# Shaping a minibinder against an amidohydrolase

A phenylalanine stands at the start of one of the target's helices, its aromatic ring offering a nonpolar surface beside the helix's opening backbone groups. The target is an amidohydrolase from Pseudomonadota, possibly one domain of a larger protein, and the binder is a 67-residue minibinder.

Target sequence: MIGAHLYPHWFDLPPDHAKYYPFYAKCCELGVPIQMQVGQSMVYAKEQPMRSVGRPILLDGIACDFPELKLIGIHVGIPWTDEMIAMAWKHENVFIGSDAHSPKYWPPAFVNYINSYGQDKVLFGTDFPVLGFKRTMDEVLALGLRADPLRKFLRDNALRVYAIK

Starting binder: SRRFSVTVFPLFDDGPFSPEHLEEFADRVDELLEPLVRRSGDPRIHTFTFRSSDGNRITFVVLILRN

Structure prediction before any mutation:
Amino acid sequence: MIGAHLYPHWFDLPPDHAKYYPFYAKCCELGVPIQMQVGQSMVYAKEQPMRSVGRPILLDGIACDFPELKLIGIHVGIPWTDEMIAMAWKHENVFIGSDAHSPKYWPPAFVNYINSYGQDKVLFGTDFPVLGFKRTMDEVLALGLRADPLRKFLRDNALRVYAIK
Amino acid sequence: SRRFSVTVFPLFDDGPFSPEHLEEFADRVDELLEPLVRRSGDPRIHTFTFRSSDGNRITFVVLILRN
Repeated sequence: MIGAHLYPHWFDLPPDHAKYYPFYAKCCELGVPIQMQVGQSMVYAKEQPMRSVGRPILLDGIACDFPELKLIGIHVGIPWTDEMIAMAWKHENVFIGSDAHSPKYWPPAFVNYINSYGQDKVLFGTDFPVLGFKRTMDEVLALGLRADPLRKFLRDNALRVYAIK
Repeated sequence: SRRFSVTVFPLFDDGPFSPEHLEEFADRVDELLEPLVRRSGDPRIHTFTFRSSDGNRITFVVLILRN
């Protein structure tokens, strides 16, 4: 198994809820990274509105409890990108996925993080079809990232985190 | 994505990292992704390999992960 995906908003339970801990323990045992949906939920159904239960700060306890578990906070953690950066900076086992939000709207602090001290922490993504690959790539290339951070962001970080040869 | 996520990243097999090659094939990557998205199932890895105009191979890796 290459990775897992957890959707706390769908279950209406914050990611640090005890009910998830057996799943975290299993992923840790199997060496499987988890894509964690954090930030606000952009999904809305009038009949059943979905609560945003996944602030990135809630990853802190999980990362402490499972230091060998790779956690990827996806969707840039928007609108709490500062919390997402803080979690990735603090924890060796926490990373950021940059999908679902157009690069031209990323907070400037996030772009700086990719291009500087966070260059080993952030993984490119689109969450197709939410964003297409061409549009996302064109906007990433327009950011003016330095050559080494750009290569790490687009390729090297994902190869390492997912253990792809 | 509601039930799955799609991550695409480039892997250069034969040459140095070249952002220009990413732009060259980006439309083709979108075309190949469309049918994969409709097949939401077990987690999958897919690859798309192209040969650039300078003769290098470029591989794109697609990860489809499910909740």

All structures and outcomes here come from computer prediction, and none is measured in an experiment. Each step mutates the parent sequence, the best design so far, and is compared with it.

## 1. Phe17Trp + Pro43Ser

This pair is predicted to destabilize the complex. In the parent, the binder's loop residue Phe17 rests against target Leu150, Arg151 and Leu154. Tryptophan keeps the first two but loses Leu154, perhaps because its larger ring fits differently. Binder position 43, also in a loop, has no lasting contact before or after. At the binder's tail, Asn67 trades its hydrogen bond to the backbone of target Tyr7 for one to His5. The parent stays.

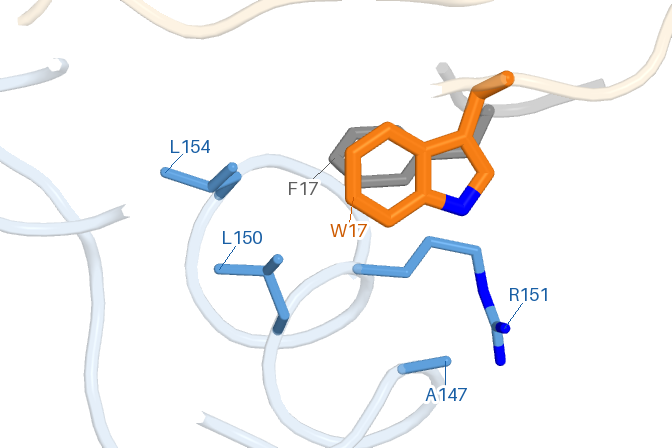
Binder Phe17Trp near target Leu150, Arg151 and Leu154, with the old side chain gray, the new one orange and target residues blue. The close-ups each come from a single predicted structure, whose polar contacts are dashed; the text goes by what most predictions agree on, which may be fewer bonds.

## 2. Val6Ile + Ala26Val

The modelled interaction gets much weaker, and the binder can no longer be placed reliably. Its Val6, in the first strand, had a backbone hydrogen bond with target Asp127 and touched Phe128. Its helical Ala26 lay against target Phe133 and Lys134. Both replacements add bulk, so crowding is plausible, though neither is tested alone. Both are dropped.

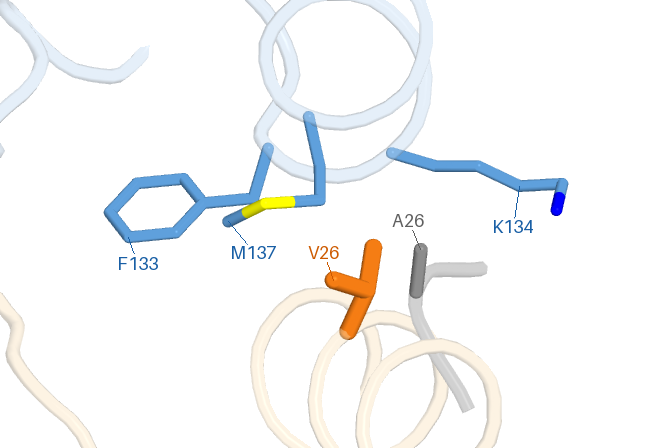
Binder Ala26Val beside target Phe133, Lys134 and Met137.

## 3. Leu22Thr + Asp30Tyr

These helix mutations are predicted to destabilize the complex greatly, leaving its arrangement uncertain. Binder Leu22 covered target Met137, and threonine offers less nonpolar surface. Binder Asp30 hydrogen-bonded to the backbone of target Phe133 and Lys134. A carboxylate suits the free NH groups at the start of a helix, a role tyrosine is unlikely to fill. The parent is kept.

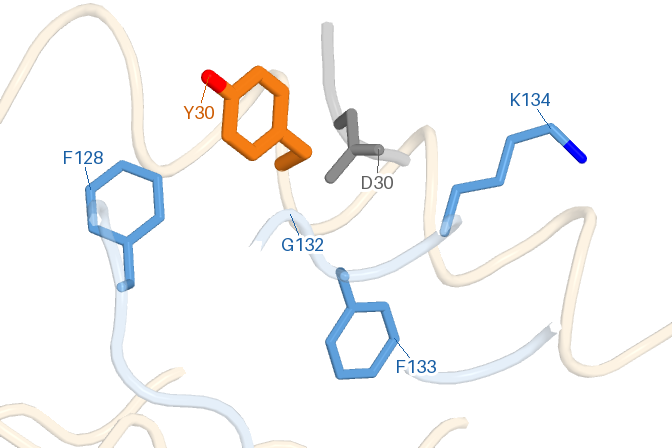
Binder Asp30Tyr with target Phe128, Gly132, Phe133 and Lys134.

## 4. Asp27Glu + Leu63Gly

The result is a far weaker modelled interaction, with no dependable structure. Binder Asp27, on the helix, touched target Lys134, and glutamate preserves its charge. Binder Leu63, in the third strand, met target Ile2 and Tyr162. Glycine removes that side chain and tends to loosen strands, making it the likelier culprit. Neither mutation is retained.

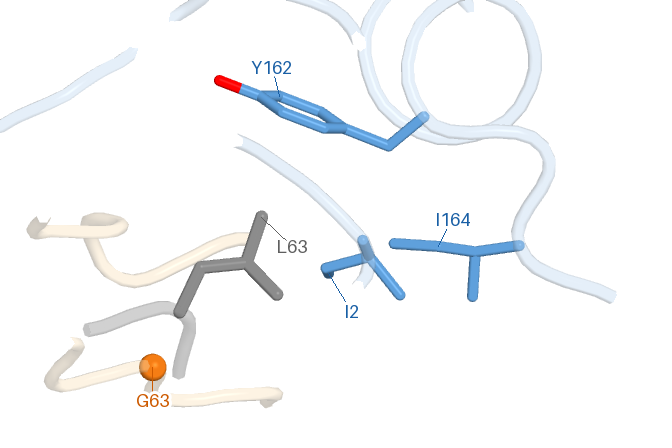
Binder Leu63Gly near target Ile2, Tyr162 and Ile164.

## 5. Phe17Val + Val37Arg + Ile45Tyr

Together these are predicted to destabilize the complex severely, and no trustworthy placement emerges. Each alters a nonpolar contact. Valine shortens the binder's reach toward target Leu150 and Leu154, arginine puts a charge where the binder's helix met target Phe128, and tyrosine enlarges a second-strand residue beside target Ile2. Their effects cannot be separated, and the parent stands.

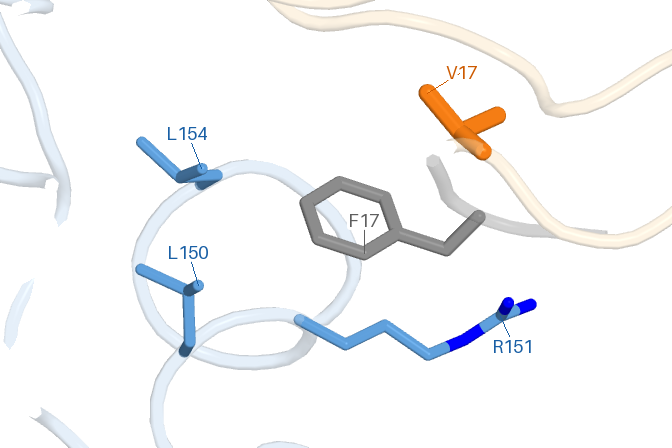
Binder Phe17Val facing target Leu150, Arg151 and Leu154.

## 6. Phe17Met + Arg66Gln

The modelled interaction weakens sharply, and the binding geometry becomes unclear. Binder Arg66, in the third strand, only grazed target His5, whereas Phe17 sat against the helix carrying target Leu150 and Leu154. Methionine is hydrophobic but flexible, and may substitute poorly for a flat, rigid ring. The lost arginine could also matter. The pair is discarded.

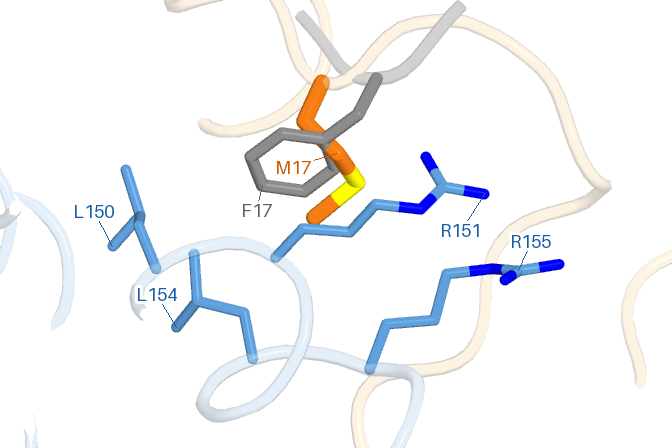
Binder Phe17Met by target Leu150, Arg151, Leu154 and Arg155.

## 7. Val6Lys + Leu11Glu

Strong destabilization is predicted, with the binder's position unresolved. Binder Val6 lay against target Phe128, and the binder's loop residue Leu11 against target Leu159. Both nonpolar contacts now receive a charged group, which is costly to remove from water and may explain the result. The parent is unchanged.

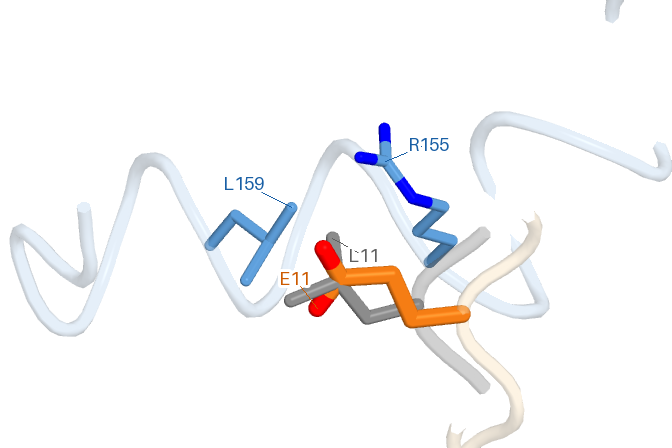
Binder Leu11Glu next to target Arg155 and Leu159.

## 8. Pro10Asp + Phe17Asn

This combination makes the modelled interaction much weaker and yields no reliable arrangement. Binder Pro10, in the first strand, and Phe17 both touched target Leu154. Small polar replacements would cover that leucine poorly, and losing proline may also relax the binder's backbone. Neither goes forward.

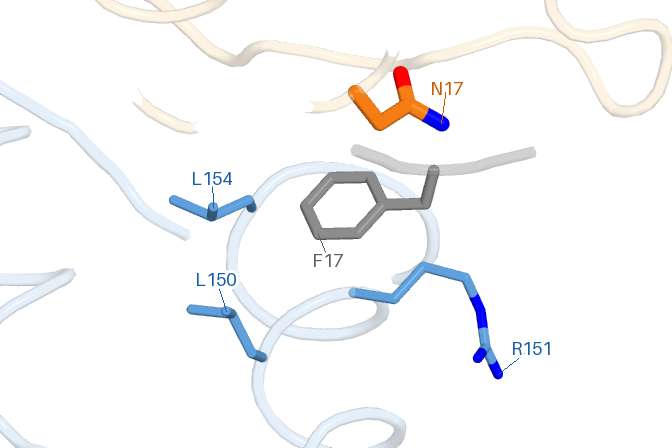
Binder Phe17Asn, with the variant laid onto the parent's pose, near target Leu150, Arg151 and Leu154.

## 9. Leu11Arg + Asp30Met

The complex is predicted to be heavily destabilized, and its structure is in doubt. Arginine brings a positive charge to the binder loop beside target Leu159, close to target Arg155. Methionine cannot reproduce the hydrogen bonds from binder Asp30 to the backbone of target Phe133 and Lys134. Either change could be responsible, and the parent remains.

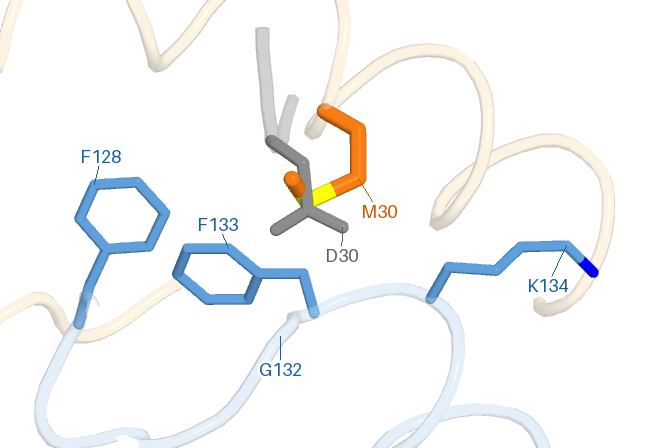
Binder Asp30Met with target Phe128, Gly132, Phe133 and Lys134.

## 10. Val29Leu + Leu33Ile

The modelled interaction gets weaker, and the binder's placement is uncertain. On the binder's helix, Val29 met target Phe133 and Leu33 met target Phe128. Both replacements stay hydrophobic but change length or branching, which suggests that shape matters beside these rings. The pair is set aside.

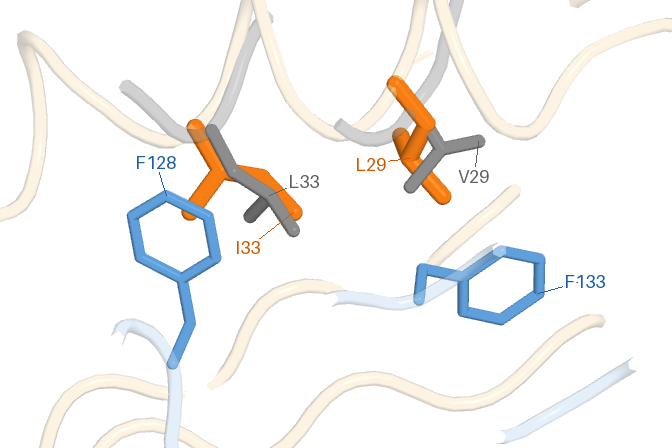
Binder Val29Leu + Leu33Ile against target Phe128 and Phe133.

## 11. Glu23Ala + Ile45Arg + Asn67Gln

These mutations are predicted to stabilize the complex. Binder Glu23, on the helix, touched target Leu141 but sat near the like charge of target Asp138. Alanine only brushes the leucine and removes that likely repulsion. Binder Arg45 keeps the contact with target Ile2. Binder Gln67 lies against target His5, giving up asparagine's contacts with target Tyr7 and Phe11, while binder Pro19 gains target Leu150. Charge relief is a reasonable explanation, though it is not isolated. This design becomes the parent sequence.

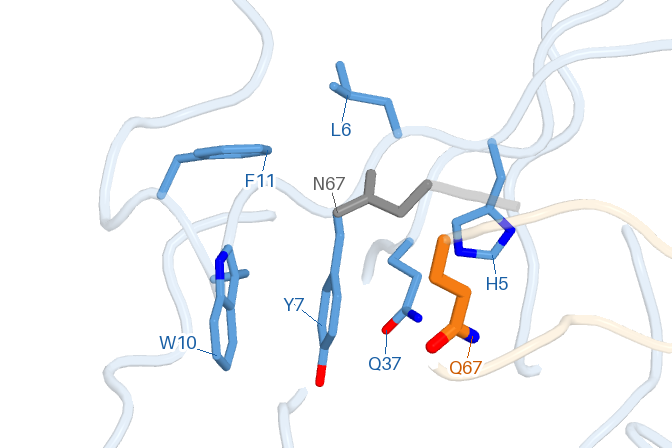
Binder Asn67Gln among target His5, Tyr7, Trp10 and Phe11.

## 12. Val8Trp + Leu11Tyr

Destabilization is predicted for this pair. In the binder's first strand, Val8 touched target Phe133, but tryptophan meets target Phe124 instead. Binder Tyr11 contacts target Arg155 in place of Leu159, and binder Pro10 loses target Leu154. The larger rings seem to displace existing nonpolar contacts. The parent from step 11 stays.

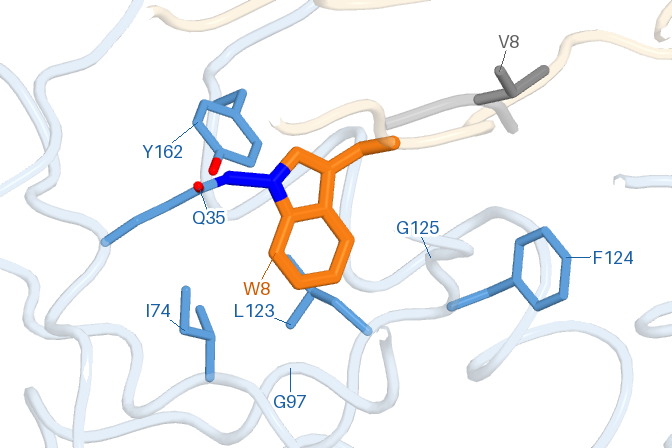
Binder Val8Trp near target Leu123, Phe124, Gly125 and Tyr162.

## 13. Phe17Leu + Gln67Asn

A weaker modelled interaction follows. Binder Leu17 still reaches target Leu150 and Leu154 but loses Arg151, possibly for want of the ring's broad face. Restoring binder Asn67 recovers the hydrogen bond to the backbone of target Tyr7 and the contact with Phe11, at the expense of His5. Binder Pro19 shifts from target Leu150 to Leu141. Neither mutation is adopted.

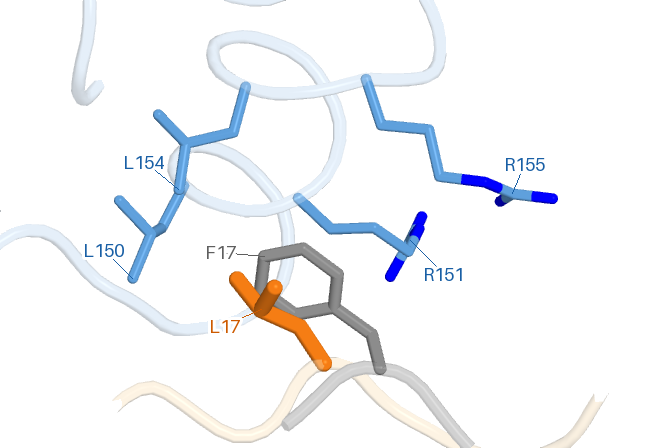
Binder Phe17Leu beside target Leu150, Arg151, Leu154 and Arg155.

## 14. Ser5Thr + Phe9Ile

This first-strand pair is predicted to stabilize the complex greatly. Binder Thr5 keeps serine's hydrogen bond to target Gln35 and, with an extra methyl group, also nestles against it. Binder Ile9 retains target Ala158 and Leu159 while exchanging Ile164 for Arg155. Both new residues are beta-branched, a shape that favors strands and may steady this one.

The binder's first three residues also gain contacts with target Tyr7 and Gln37, although binder Thr7 loses its hydrogen bond to target Gln35. Both mutations enter the parent sequence.

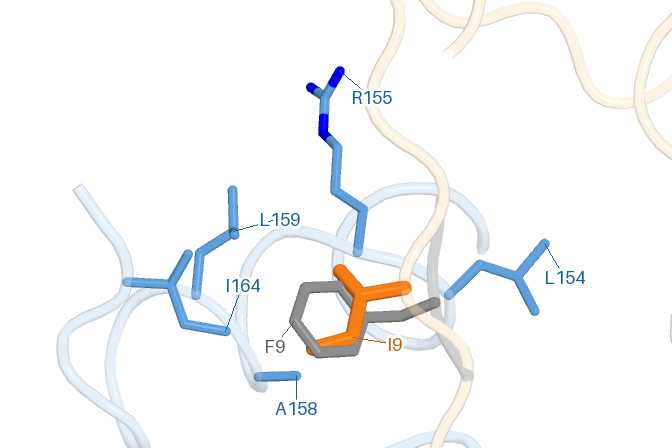
Binder Phe9Ile with target Arg155, Ala158, Leu159 and Ile164.

## 15. Leu11Ile + Pro19Gln + Ala26Asp

The modelled interaction becomes far weaker. Binder Ile11 only skims target Leu159, which leucine contacted fully. On the binder's helix, Gln19 keeps target Leu150 and adds Leu141. Binder Asp26 forms a salt bridge with target Lys134, but also approaches the like charge of Asp138 and remains against Phe133, so the bridge may come at too high a price. The binder's N-terminal contacts with target Tyr7 and Gln37 disappear too. The parent holds.

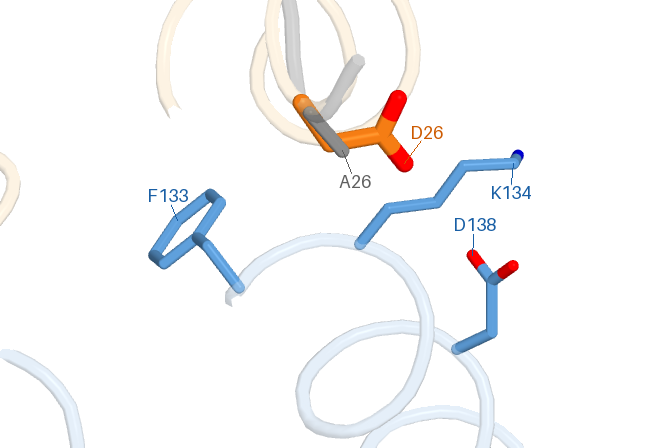
Binder Ala26Asp near target Phe133, Lys134 and Asp138.

## 16. Asp27Tyr + Gln67Asp

These changes are predicted to destabilize the complex. Binder Tyr27 scarcely reaches target Lys134 and lacks aspartate's complementary charge. In the current parent, binder Gln67 lies along target Leu6, Tyr7 and Phe11 and hydrogen-bonds to the Tyr7 backbone. The shorter aspartate exchanges all this for a hydrogen bond to target His5. Either loss could contribute, and both mutations are left behind.

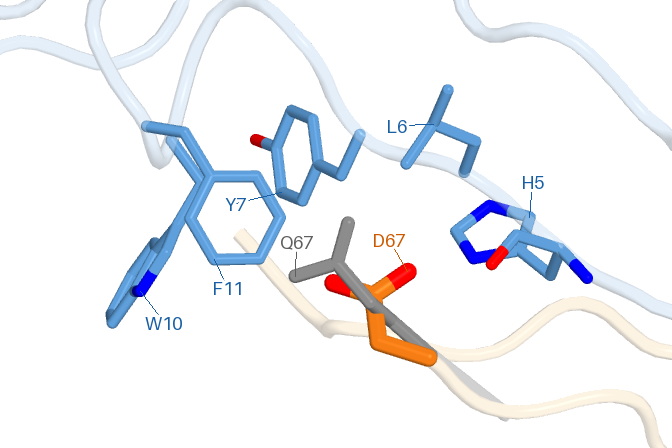
Binder Gln67Asp by target His5, Leu6, Tyr7 and Phe11.

## 17. Phe17Glu + Val29Met

The modelled interaction is much weaker with this pair. Binder Phe17, by now against target Arg151, Leu154 and Arg155, gives way to a glutamate that touches only Arg151. Opposite charge apparently does not replace the ring's coverage. Binder Met29 still meets target Phe133.

The binder's N-terminus leaves target Tyr7 and Gln37. Its Arg3 forms a salt bridge with target Asp127, and its Phe4 pairs backbones with target Phe128. The parent is retained.

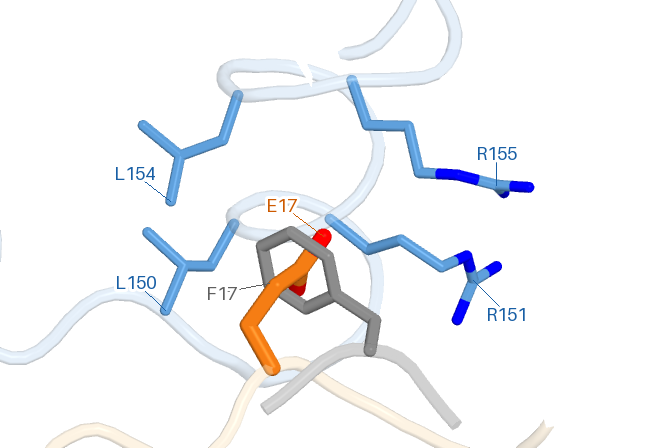
Binder Phe17Glu facing target Arg151, Leu154 and Arg155.

## 18. Thr7Tyr + Leu65Ile

The modelled interaction gets stronger. Binder Thr7, in the first strand, made only glancing contacts. Tyrosine reaches target Leu123 and Tyr162 and hydrogen-bonds to target Gln35 and Tyr162, a ring and hydroxyl suiting this partly polar patch. In the third strand, binder Ile65 keeps target Gly3 and Gln35 and adds Tyr162.

The N-terminal rearrangement of step 17 recurs, so it cannot by itself account for a gain. Both mutations are carried forward.

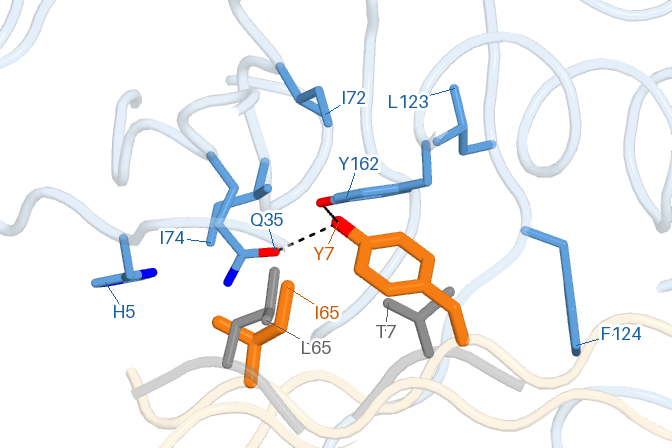
Binder Thr7Tyr + Leu65Ile among target Gln35, Leu123, Phe124 and Tyr162.

## What this target wants from a binder

The best design comes from step 18 and carries Ser5Thr + Thr7Tyr + Phe9Ile + Glu23Ala + Ile45Arg + Leu65Ile + Asn67Gln. Its interface is modelled with confidence, and its predicted interaction is far stronger than that of the starting binder.

Final binder: SRRFTVYVIPLFDDGPFSPEHLAEFADRVDELLEPLVRRSGDPRRHTFTFRSSDGNRITFVVLIIRQ

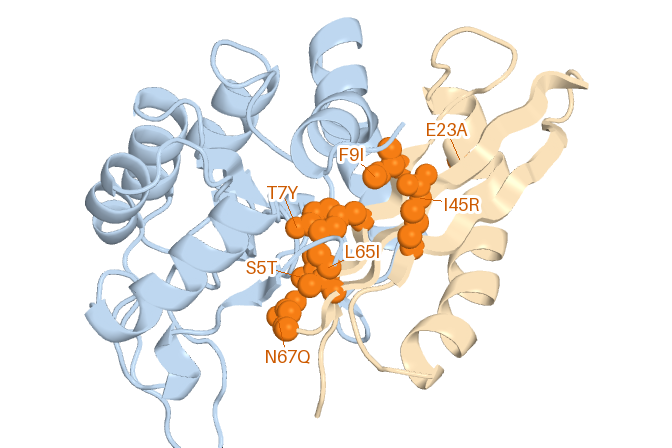
The whole final complex, with the target pale blue, the binder pale orange and side chains that differ from the start shown as orange spheres.

The predictions favor a binder whose first strand pairs with the target backbone at Thr126 and Phe128. Along that strand they favor threonine at position 5 for target Gln35 and Asp99, tyrosine at 7 for target Gln35 and Tyr162, and isoleucine at 9 for target Ala158 and Leu159. In the binder's third strand, aliphatic Leu63 and Ile65 cover target Tyr162, and the terminal Gln67 ends up hydrogen-bonding to target His75, Asp99 and Asp127.

Around target Phe133, the predictions favor compact binder residues, Val8, Ala26 and Val29, with Asp30 accepting the backbone hydrogen bonds. In the binder's loop, they favor Leu11 against target Leu159 and Phe17 against target Leu154 and the neighboring arginines.

They disfavor acidic side chains near target Asp138, charges on nonpolar contacts, extra bulk around target Phe133 and every tested replacement of binder Phe17. Because mutations always come in groups, each preference for a single position remains an inference.